Side-chain recognition between a minibinder and a winged helix protein

The site on this winged helix DNA-binding protein, from unclassified Oscillospiraceae, posed a problem of mixed chemistry. Its largely helical surface placed aromatic, aliphatic and sulfur-containing side chains beside acidic and basic ones. A partner had to cover the nonpolar patches without stranding a charge or crowding the helices together.

The target sequence, possibly a single domain of the protein, was: MEMGARGALVEFNRICKENNEIYHGVTRALGLTDCAFWILYTLRESEGEYTQRDLCAVLCEPKQTVNSALKKLEQEGLLELRPMSDKRSKRVHLTVRGRHLASQTVDLVLEAEYDSIGELSAKEQSNLLYLYKKYTRLLAFHMGKLTEALEEEKEKKKHED

The starting design, a 63-residue helical minibinder, was: MTLAEFIRSLLDEADDDPREAFLIALRRAARGDGDEPSDLALRFIFSVMRRNGPRFLRRIFRR

This is the structural model for those sequences.
């Protein structure tokens, strides 16, 4: 059973879609919107402090969408937005209630993720990480070249007048 | 530097546009500077793509 590169890409994209649907189903079962879930997930997964700006980048969502989700979570007493010295952005901190909610939602998902990868052998884990990182590098390289070519076309158009 | 600090530098360059920050990260990875700066770009790209699924890149490049 051989796959060409096109067939491998189609299958890879189908698997990725299936994985996203698994997460979407879990977030609905937890009673969270996708945006709220991924905000909480990001805050629990990472040891660093995140600002509103950082969350917009990680979620790759417009500022208004993320700010609406953050405002709702703040109104529910789950997080606080603390001003920074530059006042352009605010640091996001989970409250005691927010940490408790995360322990009953996001942390269950993290444990399921640990259990899932833990059923792979050490070699299987290493191969998965190696290949996923390798493919991500190749994708970033080729898409980055496309991005540079598009930027160069924009500059040429500026000079054609 | 931390991932969060790296993300902030992308946003500064992108004038707070998350789509542009992602495109800048792609270009940094394409220039192939070696292990450490490209590792942060790859970690950021991976985190964004993980959330957004297989059709995300089509959305990013559609005009």
């Amino acid at each position: 059973m051989e796959m060409g590169a096109r067939g491998a890409l189609v299958e890879f994209n189908r698997i990725c879609k299936e994985n996203n649907e698994i997460y979407h189903g879990v977030t609905r079962a937890l009673g969270l919107t996708d945006c709220a879930f991924w905000i909480l997930y990001t805050l629990r997964e990472s040891e660093g402090e995140y600002t509103q700006r950082d969350l917009c980048a990680v979620l790759c969502e417009p500022k208004q969408t993320v700010n609406s989700a953050l405002k709702k979570l703040e109104q529910e007493g789950l997080l606080e937005l603390r001003p920074m010295s530059d006042k352009r952005s605010k640091r996001v901190h989970l409250t005691v209630r927010g940490r408790h909610l995360a322990s009953q939602t996001v942390d269950l998902v993290l444990e399921a993720e640990y259990d899932s990868i833990g059923e792979l052998s050490a070699k299987e884990q290493s191969n998965l990480l190696y290949l996923y990182k390798k493919y991500t590098r190749l994708l970033a390289f080729h898409m980055g070249k496309l991005t540079e070519a598009l930027e160069e076309e924009k500059e040429k158009k500026k000079h054609e007048d | 530097m931390t991932l969060a600090e790296f993300i902030r530098s992308l946003l500064d360059e992108a004038d707070d546009d998350p789509r542009e920050a992602f495109l800048i990260a792609l270009r940094r990875a394409a220039r192939g500077d070696g292990d450490e700066p490209s590792d942060l770009a790859l970690r950021f790209i991976f985190s964004v793509m993980r959330r957004n699924g297989p059709r995300f890149l089509r959305r990013i490049f559609r005009r």

A script chose replacements in the binder, and each variant was built on and compared with the baseline, the best design up to that point. Every structure, and every gain, loss or tie described here, was estimated by computation rather than measured.

1. Pro18→Tyr altered a residue in the binder's second helix that rested against target Cys56 and Cys60. The variant underperformed the starting design in silico by a wide margin. No reliable binding geometry emerged, so new contacts could not be assigned. A phenol ring may have been too large for the space that the compact proline occupied.

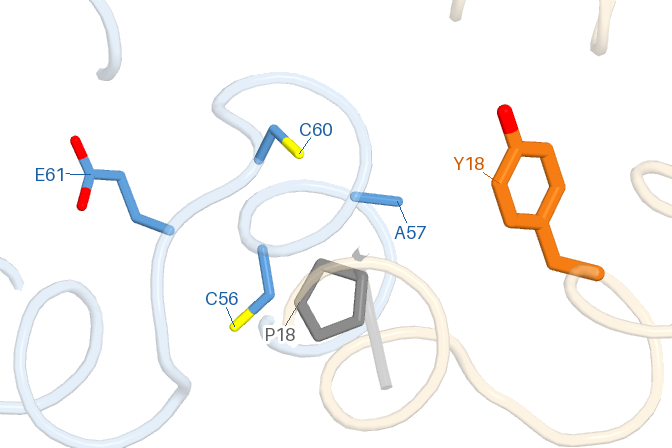
Pro18→Tyr is overlaid on the baseline pose near Cys56, Ala57, Cys60 and Glu61, with the old side chain gray, the new one orange and target residues blue. Only one of the repeated predictions is pictured each time, with dashes for its possible hydrogen bonds; a bond that most other predictions lack is treated as absent in the text.

2. Phe61→Trp enlarged a ring in the fourth helix that lay against target Met143, Leu146 and Leu150. In silico it underperformed the baseline. The binder's placement became uncertain, perhaps because the bulkier indole fitted poorly against this nonpolar stretch of helix.

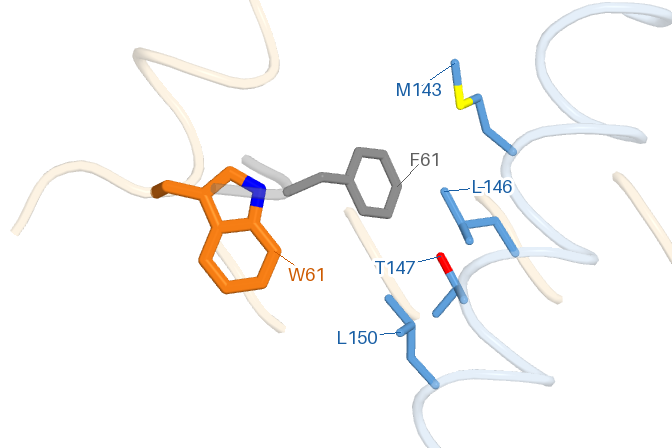
Phe61→Trp is superimposed on the baseline pose beside target Met143, Leu146, Thr147 and Leu150.

3. Arg51→Ile, in the third helix, replaced a charged side chain that touched target Trp38. This variant outperformed the baseline in silico and took its place. Isoleucine kept the Trp38 contact and added target Val58, while binder Ser38 gained a hydrogen bond to target Arg137 and a few contacts elsewhere lapsed. A branched hydrocarbon probably suited these nonpolar neighbors better than a guanidinium group, which is costly to remove from water.

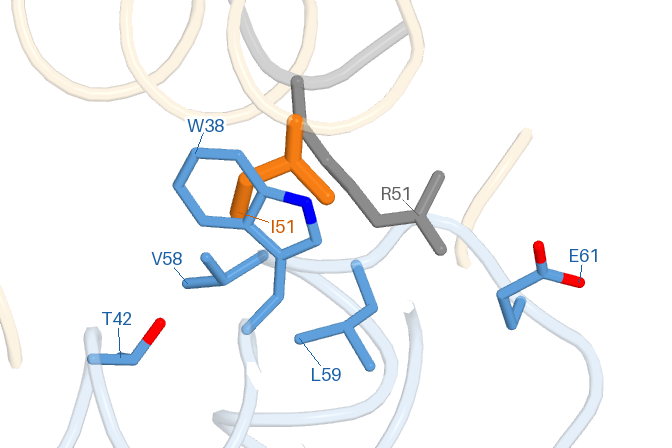
Arg51→Ile is shown with target Trp38, Thr42, Val58, Leu59 and Glu61.

4. Leu26→Gly + Leu42→Gln changed leucines in the second and third helices, the former touching target Ala140 and the latter Thr136 and Arg137. The pair underperformed severely in silico, and no dependable complex was obtained. Both replacements removed nonpolar surface facing the same target helix, and glycine also tends to destabilize helices, so either could have been responsible.

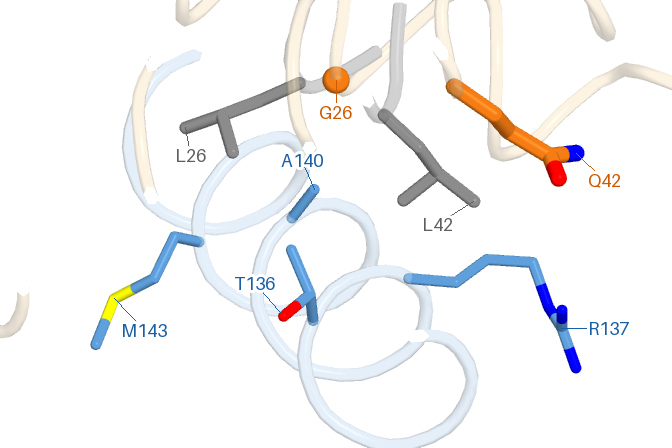
Leu26→Gly + Leu42→Gln is shown with target Thr136, Arg137, Ala140 and Met143.

5. Phe61→Leu exchanged the ring, then in contact with target Met143 and Leu146, for a smaller aliphatic group. The variant matched the baseline in silico and was not retained. Leu61 made no persistent target contact, although binder Met49 regained one with target Leu139. The phenyl ring's packing thus appeared dispensable, even though enlarging the ring had been harmful.

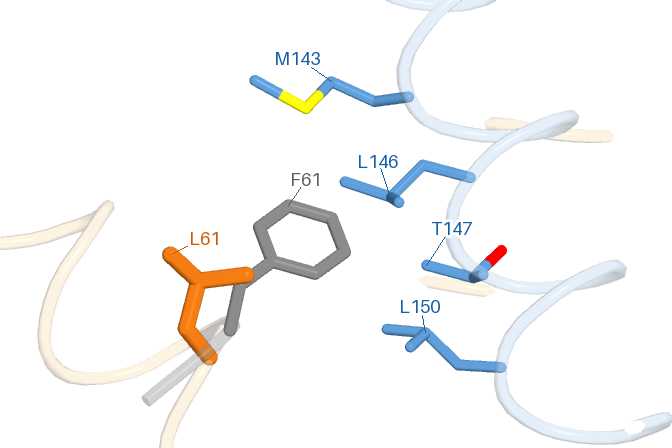
Phe61→Leu appears beside target Met143, Leu146, Thr147 and Leu150.

6. Leu3→Met concerned a first-helix residue that only grazed target Tyr50. The result far outperformed the baseline in silico and became the new reference. Methionine touched Tyr50 just as lightly. Elsewhere, binder Leu26 and Met49 picked up target Met143 and Leu139, respectively, while the hydrogen bond from binder Ser38 and a contact of Ala30 disappeared. The local contacts did not explain so large a gain.

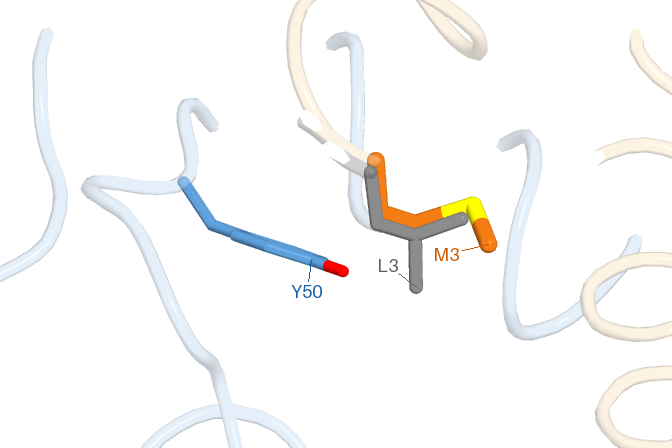
Leu3→Met is drawn next to target Tyr50.

7. Phe44→Glu put an acid in place of a third-helix ring that covered target Ala57 and Val58. In silico, the variant underperformed heavily. Glutamate scarcely reached either residue, and binder Pro18, Leu26 and Val48 each lost packing, despite new polar contacts elsewhere. The likely cause was that this nonpolar patch lost its cover and offered the carboxylate no partner.

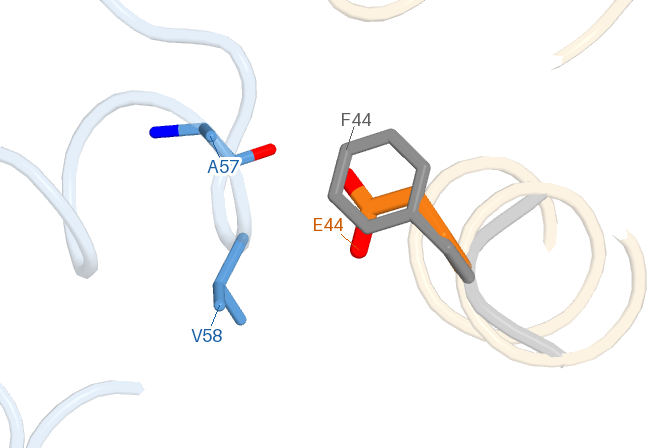
Phe44→Glu is shown facing target Ala57 and Val58.

8. Ala29→Val enlarged a second-helix residue that just brushed target Ala140. Performance in silico was essentially unchanged, and the baseline stood. Valine settled against Ala140, and binder Ala30 reached target Gly144. The extra packing may have been too modest to matter, or offset by valine's lower preference for helices.

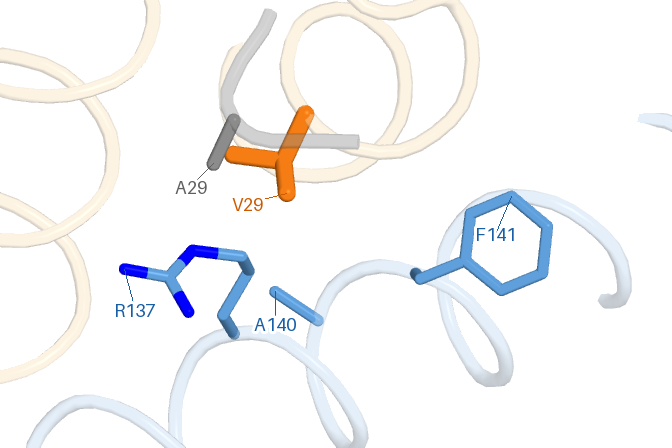
Ala29→Val is pictured with target Arg137, Ala140 and Phe141.

9. Leu11→Glu + Ala30→Trp combined a first-helix replacement, where leucine lay on target Arg53 and Ala57, with one where alanine met target Phe141. The combination underperformed greatly in silico. Glu11 formed a salt bridge with Arg53 and a hydrogen bond to the backbone of target Asp54, but also approached that residue's negative charge. Trp30 found no partner beyond Phe141, and binder Ile51 lost target Val58. Crowding by the indole was possible, but this variant alone could not separate the replacements.

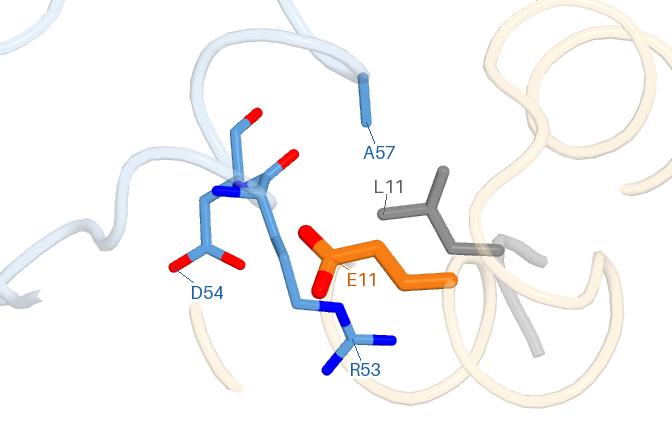
Leu11→Glu is shown among target Arg53, Asp54 and Ala57.

10. Asn52→Leu + Arg55→Leu removed a third-helix amide hydrogen-bonded to the backbone of target Leu59, and a fourth-helix positive charge close to target Lys17. This variant fell far short in silico, underperforming the baseline. Leu52 touched target Cys60, Leu55 had no lasting partner, and binder Leu26, Phe56 and Phe61 lost packing. The missing hydrogen bond may have outweighed any relief of repulsion, although neither replacement was tested alone.

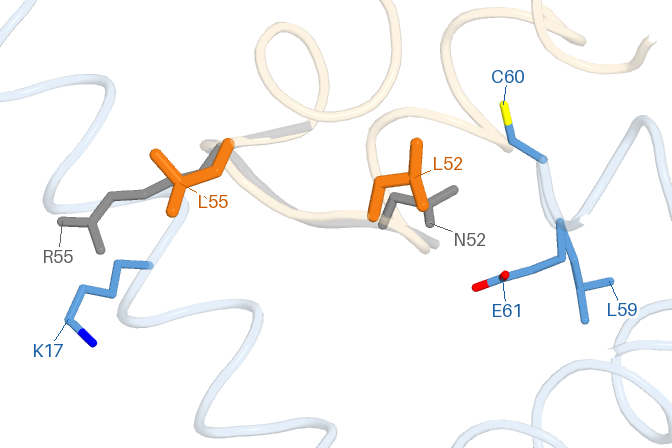
Asn52→Leu + Arg55→Leu is drawn with target Lys17, Leu59, Cys60 and Glu61.

11. Ile24→Ala + Pro54→Arg changed a second-helix residue with no regular target contact and a loop proline resting on target Cys16, Lys17 and Asn20. Together they underperformed in silico. Ala24 remained uninvolved, while Arg54 touched Cys16 and hydrogen-bonded to target Asn13, leaving Lys17 and Asn20. The loop may have needed proline's rigidity, or shortening Ile24 may have loosened the binder's own fold.

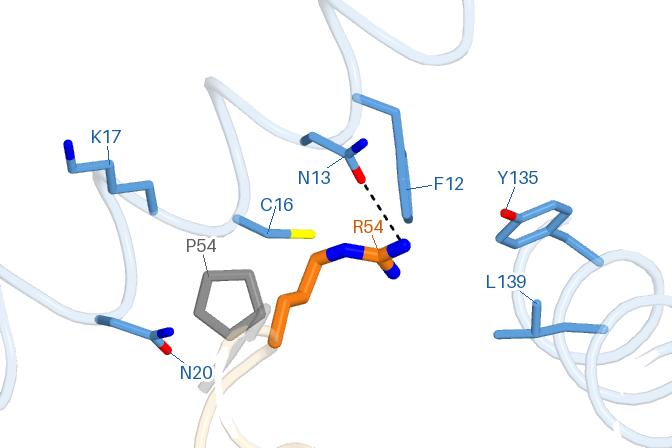
Pro54→Arg is shown near target Asn13, Cys16, Lys17 and Asn20.

12. Ile51→Val shortened by one carbon the side chain lying against target Trp38 and Val58. The shorter version underperformed the baseline in silico. Valine retained Trp38 but touched target Leu59 instead of Val58. Reduced reach might have contributed, although this exchange of contacts did not establish a cause.

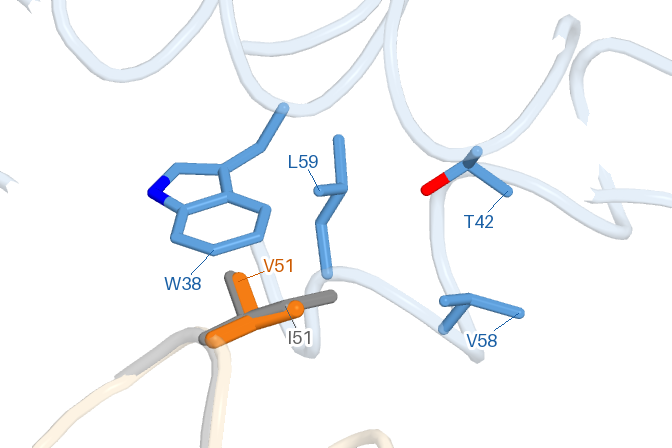
Ile51→Val appears with target Trp38, Thr42, Val58 and Leu59.

13. Pro18→His + Phe61→Gln placed polar groups where proline met target Cys56 and Cys60 and phenylalanine met Met143, Leu146, Thr147 and Leu150. In silico the variant underperformed by a large margin, yielding no trustworthy arrangement of the chains. The earlier tyrosine result made a bulky ring at position 18 suspect, but glutamine beside a nonpolar patch could also have contributed.

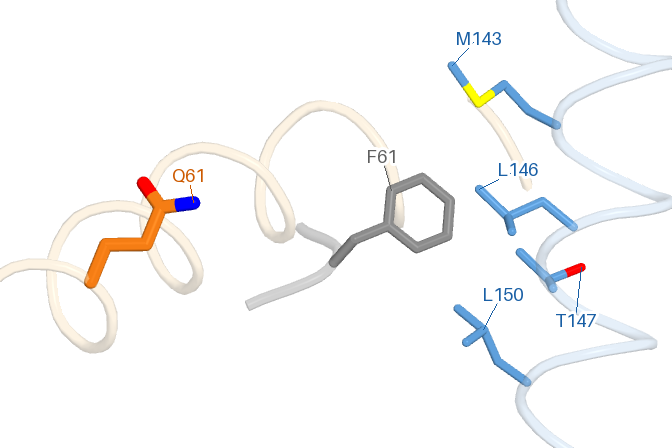
Phe61→Gln is overlaid on the baseline pose beside target Met143, Leu146, Thr147 and Leu150.

14. Asp39→Ser + Pro54→Ala replaced a third-helix acid paired with target Lys133, and the proline touching target Cys16, Lys17 and Asn20. The variant underperformed in silico. Serine held no consistent contact, and alanine, like arginine before it, touched target Asn13 and Cys16 instead of the proline's full patch. The lost salt bridge and a more flexible loop were both plausible causes.

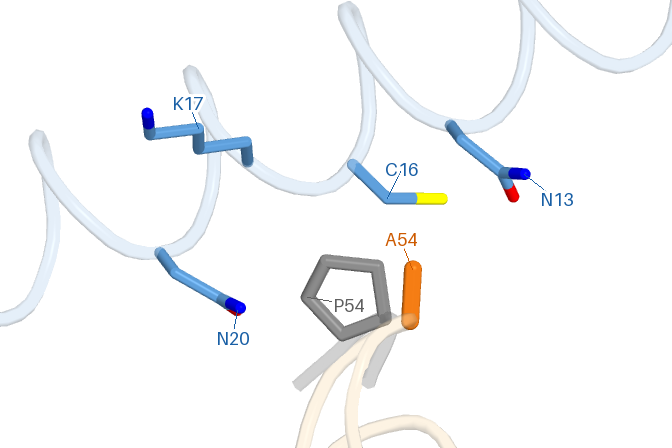
Pro54→Ala is pictured with target Asn13, Cys16, Lys17 and Asn20.

15. Ala4→Leu + Phe61→Leu enlarged a first-helix residue that skimmed target Tyr50 and Asp54, and shrank the ring lying on target Met143, Leu146, Thr147 and Leu150. The pair outperformed the baseline in silico, and both replacements were carried forward. Leu4 lay against target Gly48, Tyr50 and Asp54, while binder Ile7 lost the latter two. Leu61 only brushed Leu146 and Thr147. Because Phe61→Leu alone had been neutral on an earlier baseline, fuller packing by Leu4 was the likelier source of the gain.

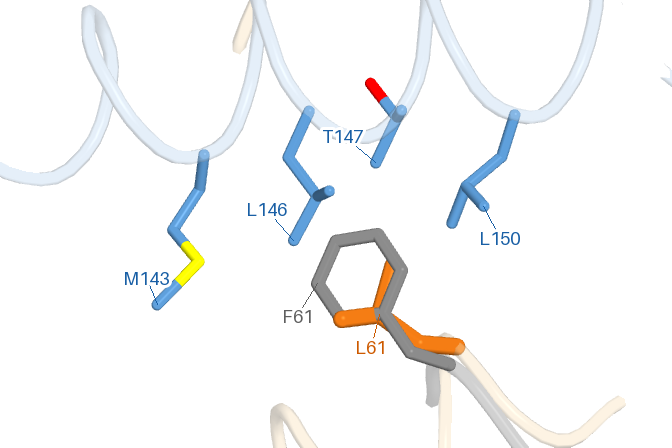
Phe61→Leu is shown alongside target Met143, Leu146, Thr147 and Leu150.

16. Phe46→Ile + Asn52→Gln altered third-helix residues that, respectively, touched target Tyr132 and hydrogen-bonded to the backbone of target Leu59. In silico this variant outperformed the baseline, which it then replaced. Ile46 contacted both Tyr132 and target Thr136. Gln52 preserved the backbone hydrogen bond and added one to target Glu61, presumably through its longer reach. Broader packing and the added bond could each have helped, and their contributions were not separated.

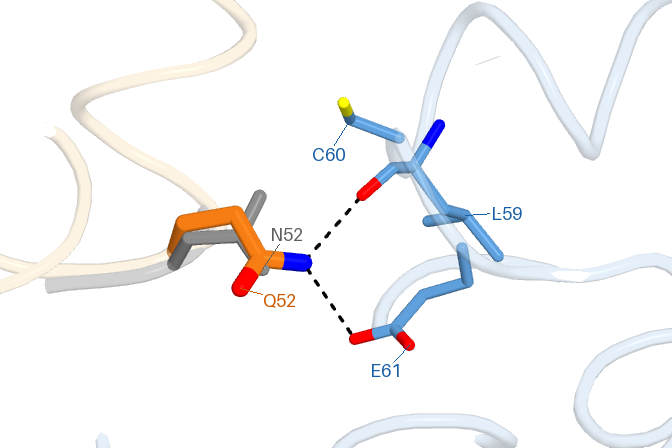
Asn52→Gln is drawn with target Leu59, Cys60 and Glu61.

17. Leu11→Glu, now alone, replaced the leucine lying on target Arg53 and Ala57. The variant performed on a par with the baseline in silico and was set aside. Glutamate kept both contacts and formed a salt bridge with Arg53, but sat near target Asp54, so attraction and repulsion may have cancelled. This pointed to Trp30 as the likelier liability in variant 9, although the baselines differed.

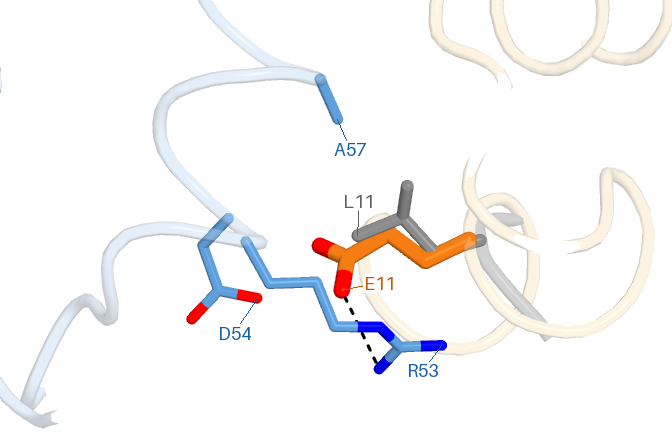
Leu11→Glu appears beside target Arg53, Asp54 and Ala57.

18. Ala30→Gly + Ile51→Thr trimmed an alanine touching target Ala140 and Phe141 and an isoleucine touching target Trp38, Val58 and Leu59. The two designs were about level in silico, so the baseline remained. Gly30 made only glancing contacts, and Thr51 kept Trp38 and Leu59. Meanwhile, binder Val48 regained Val58, and binder Arg27 formed polar contacts with target Thr147 and Glu151, possibly compensating. Since threonine lost Val58 just as valine had, that contact alone could not explain variant 12.

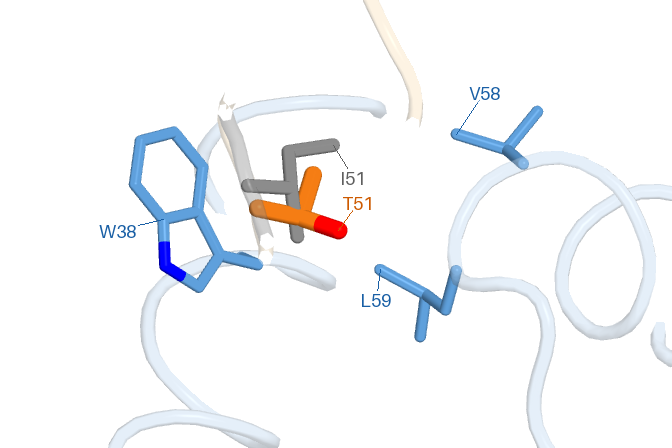
Ile51→Thr is shown with target Trp38, Val58 and Leu59.

The best design overall was variant 16, carrying Leu3→Met + Ala4→Leu + Phe46→Ile + Arg51→Ile + Asn52→Gln + Phe61→Leu. It far outperformed the starting design in silico, and its interface was predicted with confidence.

Its sequence was: MTMLEFIRSLLDEADDDPREAFLIALRRAARGDGDEPSDLALRFIISVMRIQGPRFLRRILRR

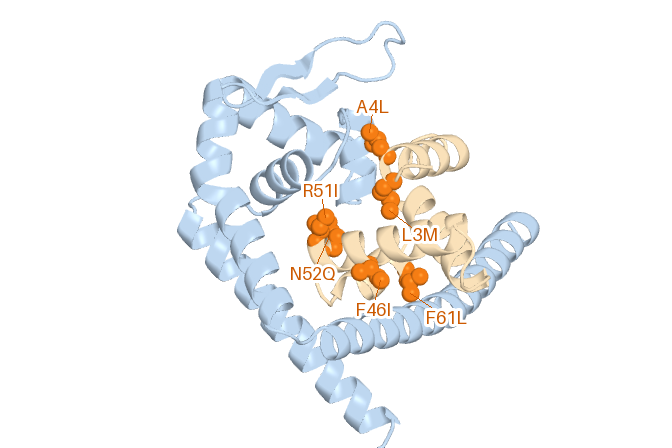
The final complex is shown with the target pale blue, the binder pale orange and the side chains that differ from the start as orange spheres.

The predictions favored nonpolar cover for the target's Trp38 and its Cys56 to Cys60 stretch, supplied by binder Ile51, Phe44 and the compact Pro18. Along the target helix from Tyr132 to Met143, they favored aliphatic residues at binder positions 26, 42 and 46 and a small one at 30, although this evidence came from paired replacements. Leucine at binder position 4, against target Tyr50, and methionine at 3 completed the preferred nonpolar set, the latter for unexplained reasons.

The favored polar arrangement included an amide at binder position 52, reaching the target's Leu59 backbone and Glu61. The modelled complex also retained salt bridges that were never tested, joining binder Arg8 to target Asp54, binder Asp12 and Asp16 to target Arg53 and Arg88, and binder Arg50 to target Glu113.

Binder positions 11 and 29 tolerated the alternatives tried, and 61 accepted leucine as well as phenylalanine. The predictions disfavored bulky rings at 18, tryptophan at 61 and probably 30, an acid at 44, and arginine or valine at 51. More tentatively, they favored keeping the binder's Pro54 and the salt bridge between its Asp39 and target Lys133.